Biochemist: What surface does this minibinder cover on its target, the ABC-type transport auxiliary lipoprotein component domain-containing protein?

The target sequence is: MMKVWTLALVLVLSACSSSNTQKTYYQLPVIADTNITQTAVTQGHPLWVEHVSVADYLVNTGLVYQTNDVQYVIASNNLWASPLDQQLQQALVANLGHKLPGWVVTTQPQGSEQAVLNVSVTGFHGRYDGNVVVRGEWMLTYQGKVLKRPFNVVLPQTEDGYDALVRTLAQGWQQVSQSIAQQAGALN

The 64-residue starting binder is: SEEADELREAIARAKRVKKMLIQSFDQGLRSKKGLSDDEIAQHFDQIVTVNRLIAALQAELAAQ

This is the structural model for those sequences.
Amino acid sequence: MMKVWTLALVLVLSACSSSNTQKTYYQLPVIADTNITQTAVTQGHPLWVEHVSVADYLVNTGLVYQTNDVQYVIASNNLWASPLDQQLQQALVANLGHKLPGWVVTTQPQGSEQAVLNVSVTGFHGRYDGNVVVRGEWMLTYQGKVLKRPFNVVLPQTEDGYDALVRTLAQGWQQVSQSIAQQAGALN
Amino acid sequence: SEEADELREAIARAKRVKKMLIQSFDQGLRSKKGLSDDEIAQHFDQIVTVNRLIAALQAELAAQ
Repeated sequence: MMKVWTLALVLVLSACSSSNTQKTYYQLPVIADTNITQTAVTQGHPLWVEHVSVADYLVNTGLVYQTNDVQYVIASNNLWASPLDQQLQQALVANLGHKLPGWVVTTQPQGSEQAVLNVSVTGFHGRYDGNVVVRGEWMLTYQGKVLKRPFNVVLPQTEDGYDALVRTLAQGWQQVSQSIAQQAGALN
Repeated sequence: SEEADELREAIARAKRVKKMLIQSFDQGLRSKKGLSDDEIAQHFDQIVTVNRLIAALQAELAAQ
């Protein structure tokens, strides 16, 4: 009786000592509109996605939570698989390509008659109240005209875990992409 | 109605529980030990559960 209980206690202690800090790496999914048939467009309206920048606290590799009105924490073991600004740029180009048929959306300059898009992301995180925040501003420049719009997308996280955080963040980024597409479409 | 008043009171109680969870989370983050990734995820799981309850009660109230 006593010897069995002692052996069980030792086994529990050994299990605790074998824990590891395995890291999990996340990529933003691209939420494509499956009803849009993408045709290769080589002579459409050019749109150059020049730069997507993120605020300094978002440069780190960990997923970010806002923990109160002035504090953030960065996850130690739940990380972006590649730099967030690169993921956002790639997802934005893909999203805009689907939303703007007849446009040529690229990360490279296409000439002097192109629209130029720059985005500054200042919020891209979970929040202590169960919401997800995608915040920043974008600037679209075409033929000397400048259109600048803030965005502040707040979405509830409706599923548990870091996977759901990432998927909800991607939904927020899709809404930003939609707003940009609507304004870019109106330039015609 | 009495059903609507009971729903409003249930919503108010659920919101108080949520506020207490957020306060407890803030205290844990400020502690000397802090919170691990798993403990932060546990807070989010608790908040998601309470948010679902509040949303369900609000939907029921709107149907009154």

Structural biologist: Two binder helices lie across the target strand bearing Y65 and T67 and the loops around S76, Y128 and D160. All the structures and outcomes here are computed predictions about the interface, and none is measured.

Biochemist: The first step makes D45→S and T49→R in binder helix 2. Is that variant worth synthesizing for tighter binding?

Structural biologist: Likely so, as predicted binding is far better. S45 stays against target D160, shedding a like-charge pairing but also a hydrogen bond to the target's G161 backbone. Where T49 had no steady partner, R49 touches target V12 and forms a salt bridge with D160. This step alone cannot divide the credit, and both changes carry forward.

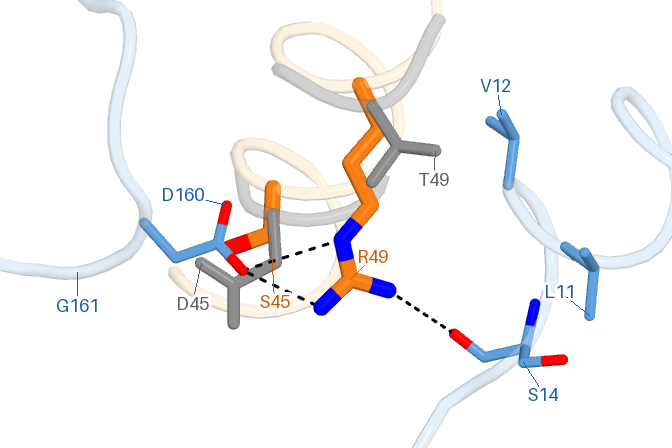
D45→S and T49→R near target V12, D160 and G161, with old side chains gray, new ones orange and target residues blue. In every panel, a dashed line is a polar contact in that particular model; only those that persist from model to model count as bonds in the text.

Biochemist: Do L7→M in helix 1 and D38→M in helix 2 sacrifice binding strength?

Structural biologist: Yes, a great deal of predicted strength is lost. L7 rested against target W5, which M7 only grazes, while M38 sits closer to target S18 and S19 than the aspartate did. Nearby, binder D37 loses hydrogen bonds to target Y162 and the N78 backbone, and binder I40 leaves target Y65. That disturbance may outweigh the contacts gained elsewhere.

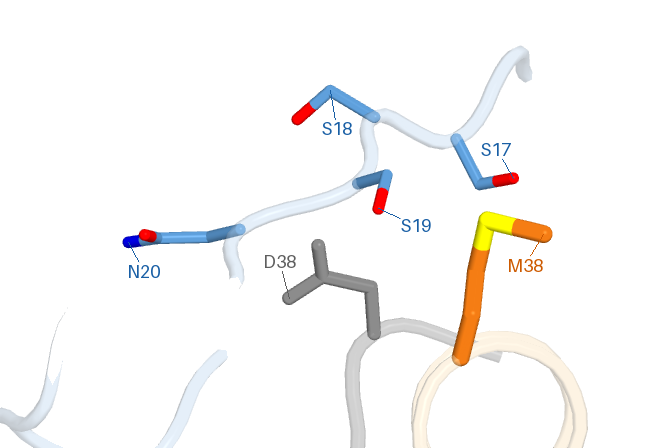
D38→M beside target S18, S19 and N20.

Biochemist: Is the best design so far improved by D26→V in helix 1 with S45→L?

Structural biologist: It appears not; modelled binding is far worse. D26 hydrogen-bonded to target N68, and S45 lay against target D160. Hydrophobic replacements may suit those polar partners poorly, but the variant cannot be placed reliably on the target, so its contacts are unknown.

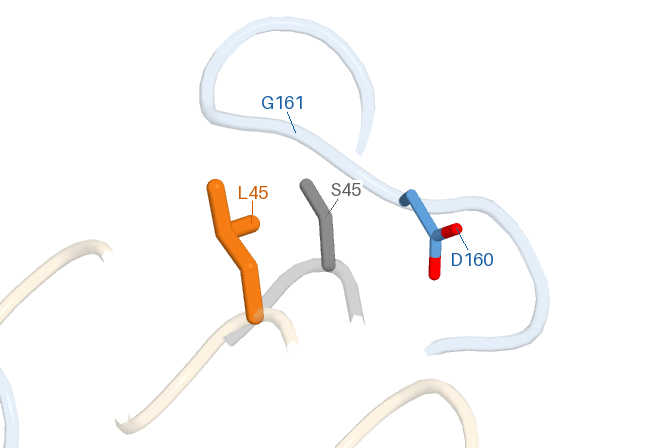
S45→L with target D160 and G161.

Biochemist: Is the effect of F44→W, in helix 2, on affinity positive, negative or null?

Structural biologist: Negative, in the prediction. F44 fits against target Y65, G130 and Q157. Tryptophan keeps Y65 but trades the others for target R127, and binder V48 also loses Q157. The larger ring probably fits this space less well, so phenylalanine stays.

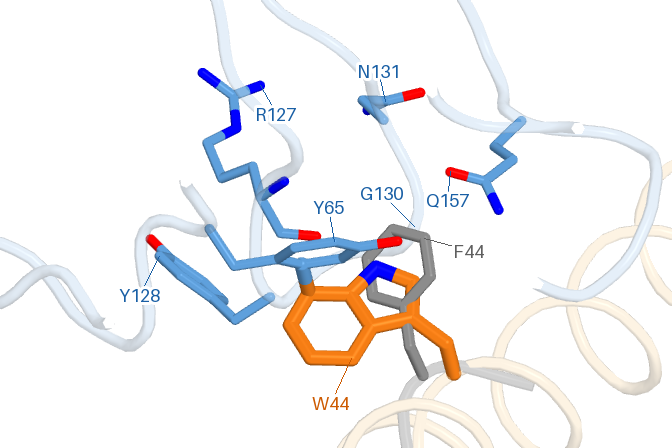
F44→W among target Y65, R127, G130 and Q157.

Biochemist: Is it true that S45→D would leave binding unaffected?

Structural biologist: No, binding is expected to rise. The restored aspartate regains its hydrogen bond to the target's G161 backbone, which seems to outweigh the like charge of target D160. This becomes the best design so far. It differs from the start only by T49→R, so that change accounts for the earlier gain.

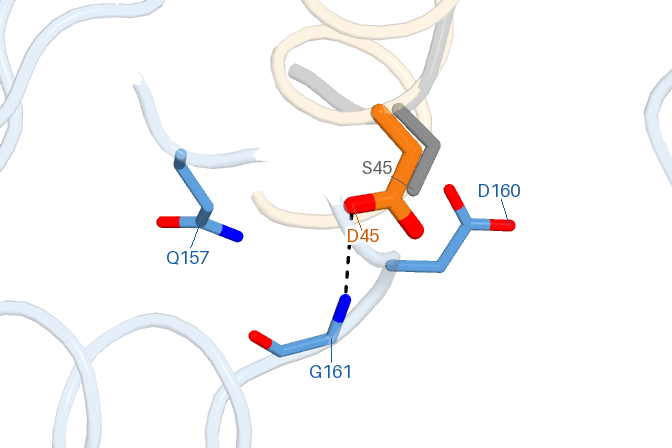
S45→D near target Q157, D160 and G161.

Biochemist: Would a variant with D38→S and E39→R in helix 2 be worth making?

Structural biologist: No, it is predicted to bind worse. D38 touched target S18 and hydrogen-bonded to the N20 backbone, whereas S38 only brushes target S19. Binder position 39 has no steady partner either way. Losing the aspartate's contacts may matter, although the changes are not separated.

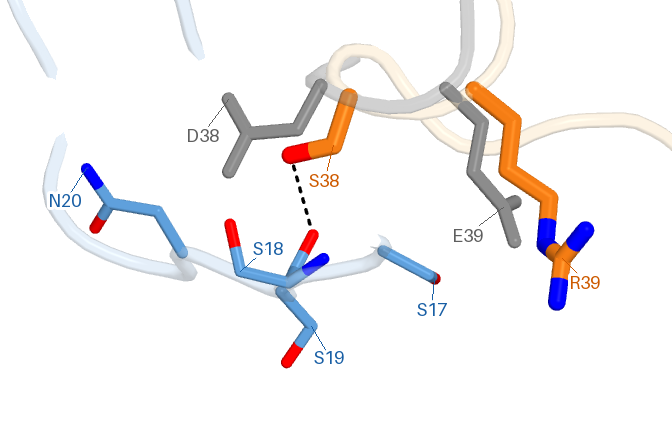
D38→S and E39→R with target S18, S19 and N20.

Biochemist: Do R13→F in helix 1 and V48→N in helix 2 cost binding strength?

Structural biologist: Yes, computed strength falls. R13 skimmed target M2, while F13 leans on target L9. V48 sat against target Q157 and T158; N48 keeps Q157 but exchanges T158 for target G130. Burying a polar amide in place of valine could be costly, though either change may be responsible.

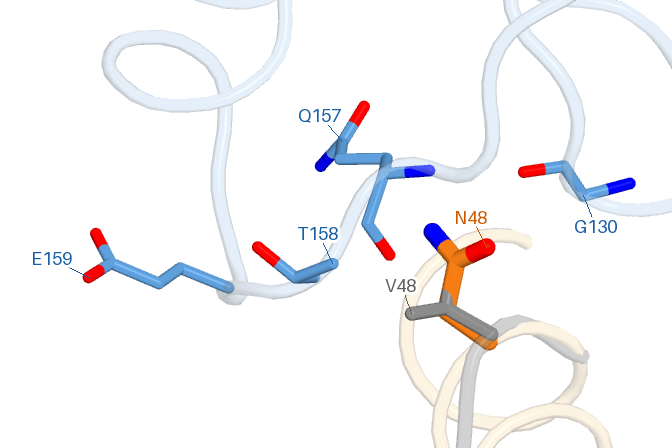
V48→N among target G130, Q157 and T158.

Biochemist: Is the binder improved by Q46→R in helix 2?

Structural biologist: It appears not; predicted binding worsens. The glutamine hydrogen-bonded to the backbone of target L13, while arginine makes only glancing contact with target V12 and L13. The lost bond is a plausible cause, and Q46 stays.

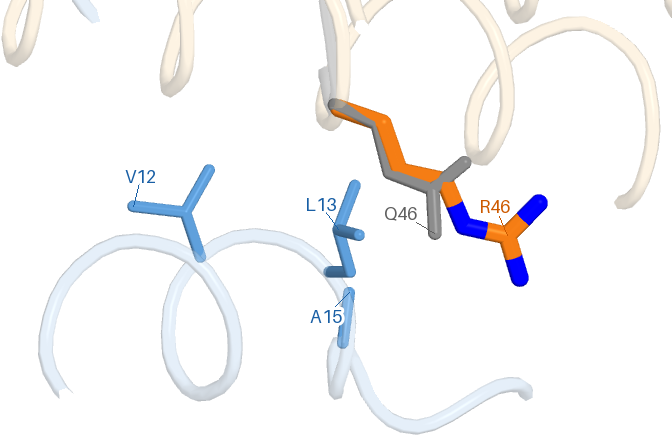
Q46→R beside target V12, L13 and A15.

Biochemist: Are L29→A in helix 1 and A41→K in helix 2 together positive, negative or null for affinity?

Structural biologist: Strongly positive, as modelled. A29 keeps target T67 and gives up V73, which binder F25 now reaches. K41 retains the alanine's contact with target Y162 and extends to G161. Binder D26 also settles against target N68, and binder I47 against target Y128. Trimming one side chain and lengthening the other may seat the helices better. Neither can be credited alone, and both join the best design so far.

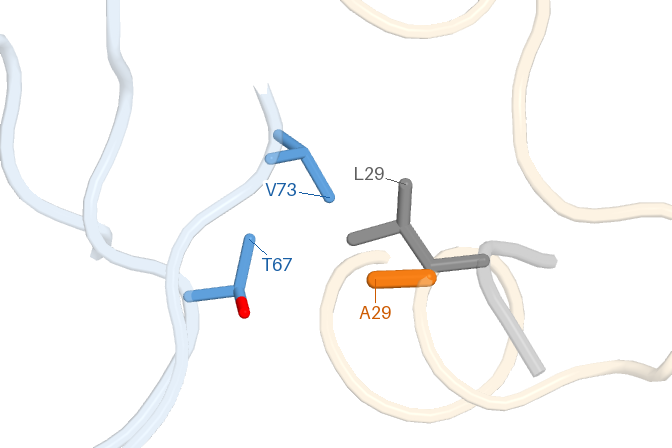
L29→A beside target T67 and V73.

Biochemist: Would I22→Y in helix 1 and D37→T in helix 2 leave binding as it is?

Structural biologist: No, predicted binding drops sharply. Y22 keeps the isoleucine's contact with target Y128 and adds D129. D37, however, hydrogen-bonded to the target backbone at S76, N77 and N78, and also to the N78 side chain and Y162. T37 merely rests on target A75. Losing that network is the likeliest cause, though the tyrosine may contribute.

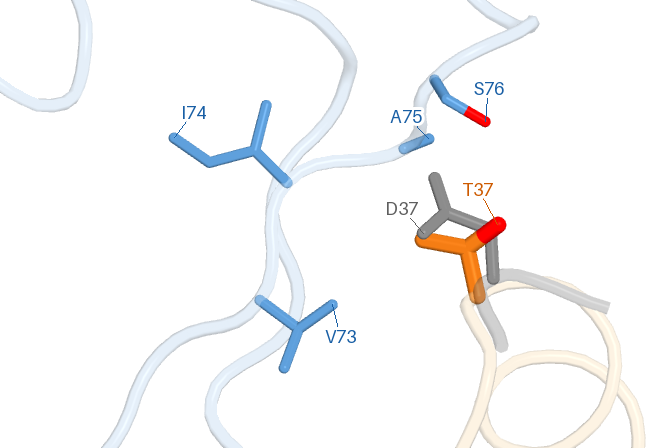
D37→T near target V73, I74, A75 and S76.

Biochemist: Is R30→E, in helix 1, worth synthesizing if I want tighter binding?

Structural biologist: Probably not; computed binding looks unchanged. R30 hardly reached target N68 and Q71, and E30 gains a hydrogen bond to N68. That new bond brings no evident benefit, so the change is not kept.

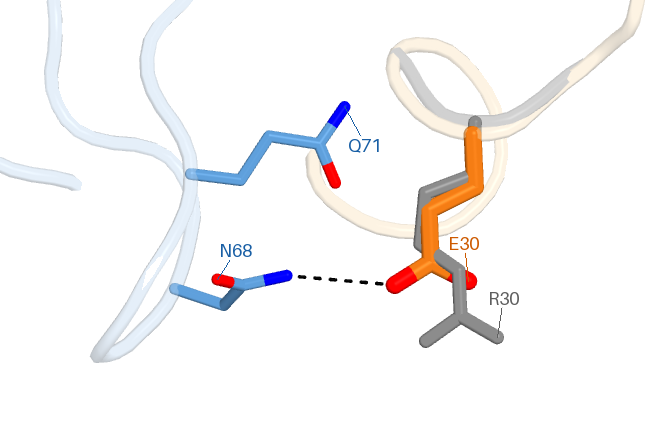
R30→E near target N68 and Q71.

Biochemist: Does K41→Q with V48→P sacrifice strength?

Structural biologist: Yes, the predicted loss is large. Q41 holds target Y162 but lets go of G161, and P48 meets target E159 instead of Q157 and T158. Proline lacks the backbone hydrogen that a helix needs for its own bonding, so it may distort helix 2, but its share of the loss is not isolated.

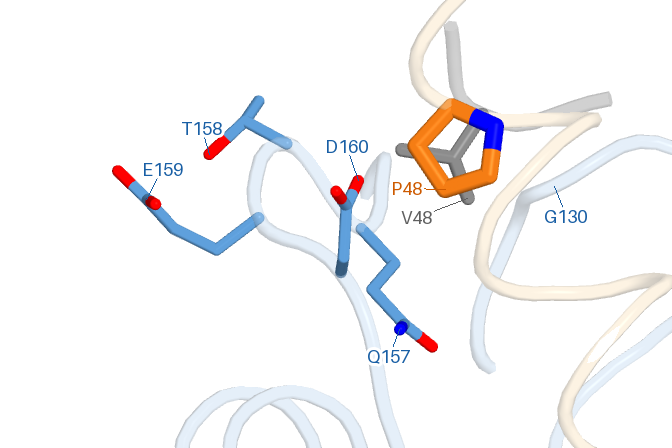
V48→P near target Q157, T158 and E159.

Biochemist: Do F44→P and V48→E improve the binder?

Structural biologist: It appears not; expected binding is far worse. F44 and V48 together covered target Y65, G130, Q157 and T158, and no dependable arrangement emerges for the variant. Plausibly, proline removes the ring's packing and strains the helix, while glutamate brings negative charge toward an already acidic loop.

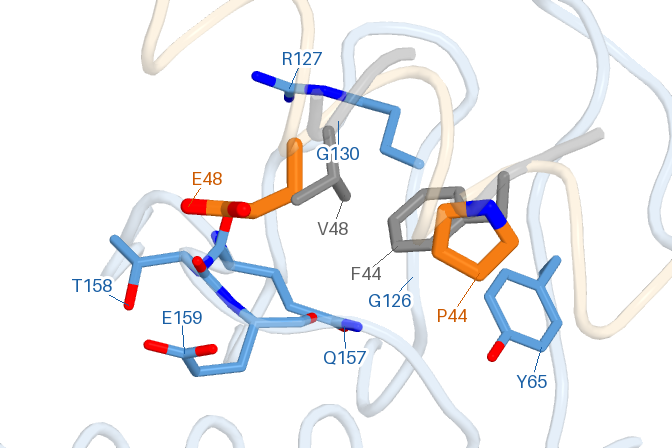
F44→P and V48→E laid onto the earlier design's pose, near target Y65, G130, Q157 and T158.

Biochemist: What about K18→H in helix 1 with F44→M: positive, negative or null?

Structural biologist: Null, by prediction. Like the lysine, H18 lies against target D129 and hydrogen-bonds to its backbone. M44 keeps target Y65 while losing G130 and Q157, suggesting that a flexible hydrophobic side chain can stand in for the ring. The best design so far is unchanged.

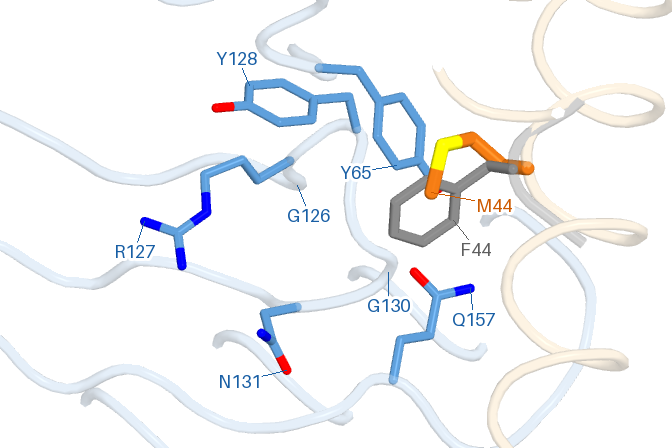
F44→M among target Y65, G130 and Q157.

Biochemist: Is it true that R49→E would leave binding unaffected?

Structural biologist: Yes, essentially unaffected in the model. The salt bridge to target D160 disappears, yet E49 lies against that residue despite their like charges. So the advantage of arginine over threonine probably owes less to charge than to a side chain long enough to reach the target. R49 stays.

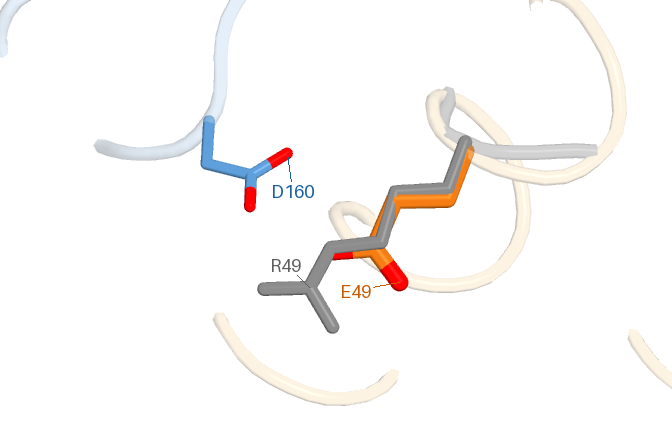
R49→E beside target D160.

Biochemist: Would F25→L in helix 1 be worth making for a tighter binder?

Structural biologist: Probably not; predicted binding is about the same. Leucine keeps target T67 and Y128 but loses V73, while binder F44 shifts from target G130 and Q157 toward R127 and Y128. A smaller hydrophobic group seems sufficient here, but F25 is retained.

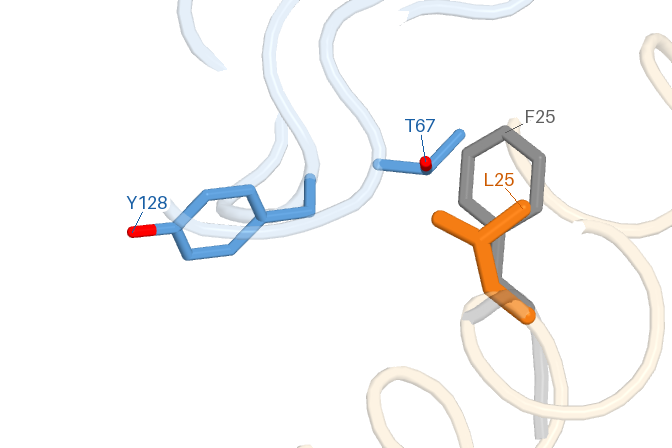
F25→L with target T67 and Y128.

Biochemist: Does K18→H on its own sacrifice binding strength?

Structural biologist: No, modelled strength is preserved. Either side chain touches target D129 and hydrogen-bonds to its backbone, so donating that bond may matter more than carrying a full positive charge. With nothing gained, K18 remains.

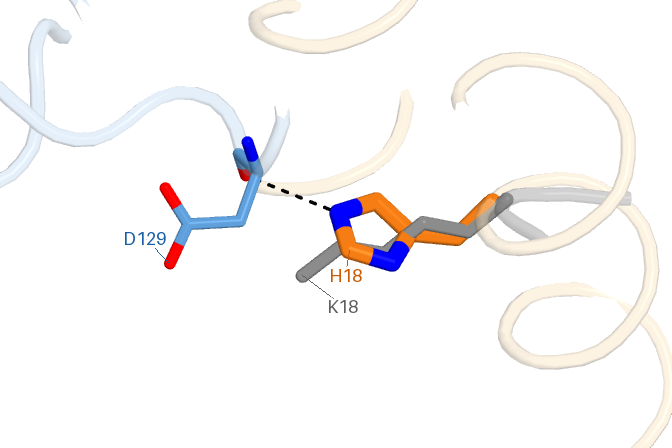
K18→H beside target D129.

Biochemist: Is the binder improved by D37→L and R52→N, both in helix 2?

Structural biologist: It appears not; computed binding worsens greatly. N52 keeps the arginine's hydrogen bond to the target's T158 backbone, though not its packing there. L37 only skims target V73 through S76, and the aspartate's hydrogen bonds are gone. This again points to D37, although it is again changed alongside another residue.

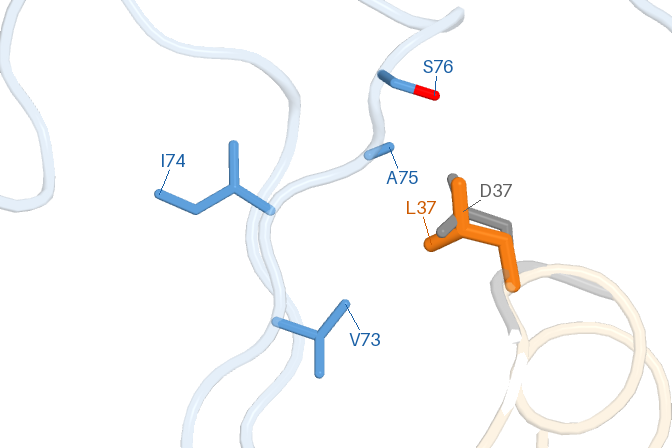
D37→L near target V73, I74, A75 and S76.

Biochemist: Which design is best overall?

Structural biologist: The one carrying L29→A, A41→K and T49→R. It is predicted to bind far better than the start, with a confidently modelled interface.

Its sequence is: SEEADELREAIARAKRVKKMLIQSFDQGARSKKGLSDDEIKQHFDQIVRVNRLIAALQAELAAQ

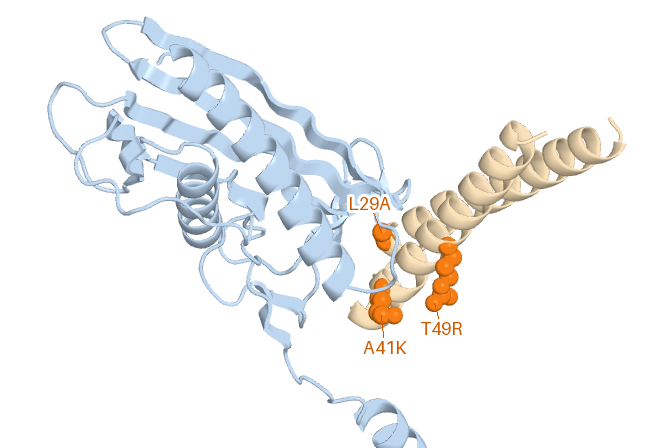
The whole final complex, with the target pale blue, the binder pale orange and side chains that differ from the start as orange spheres.

Biochemist: So what does this target want from a binder?

Structural biologist: The predictions favor an aspartate at binder position 37, hydrogen-bonding to target S76 through N78, and another at 45, reaching the target's G161 backbone. They favor a hydrophobic face of binder I22, F25, I40, F44, I47 and V48 over target Y65, T67, V73, Y128 and Q157. Leucine is tolerated at 25 and methionine at 44, but tryptophan at 44 is disfavored.

Around that face, they favor the pairing of small A29 with long K41, a long side chain of either charge at 49, and a hydrogen-bond donor at 18 for the target's D129 backbone. They support keeping binder D26, D38 and Q46. Although the evidence comes from paired changes, they also argue against proline in helix 2, polar replacements for V48, and giving up D37.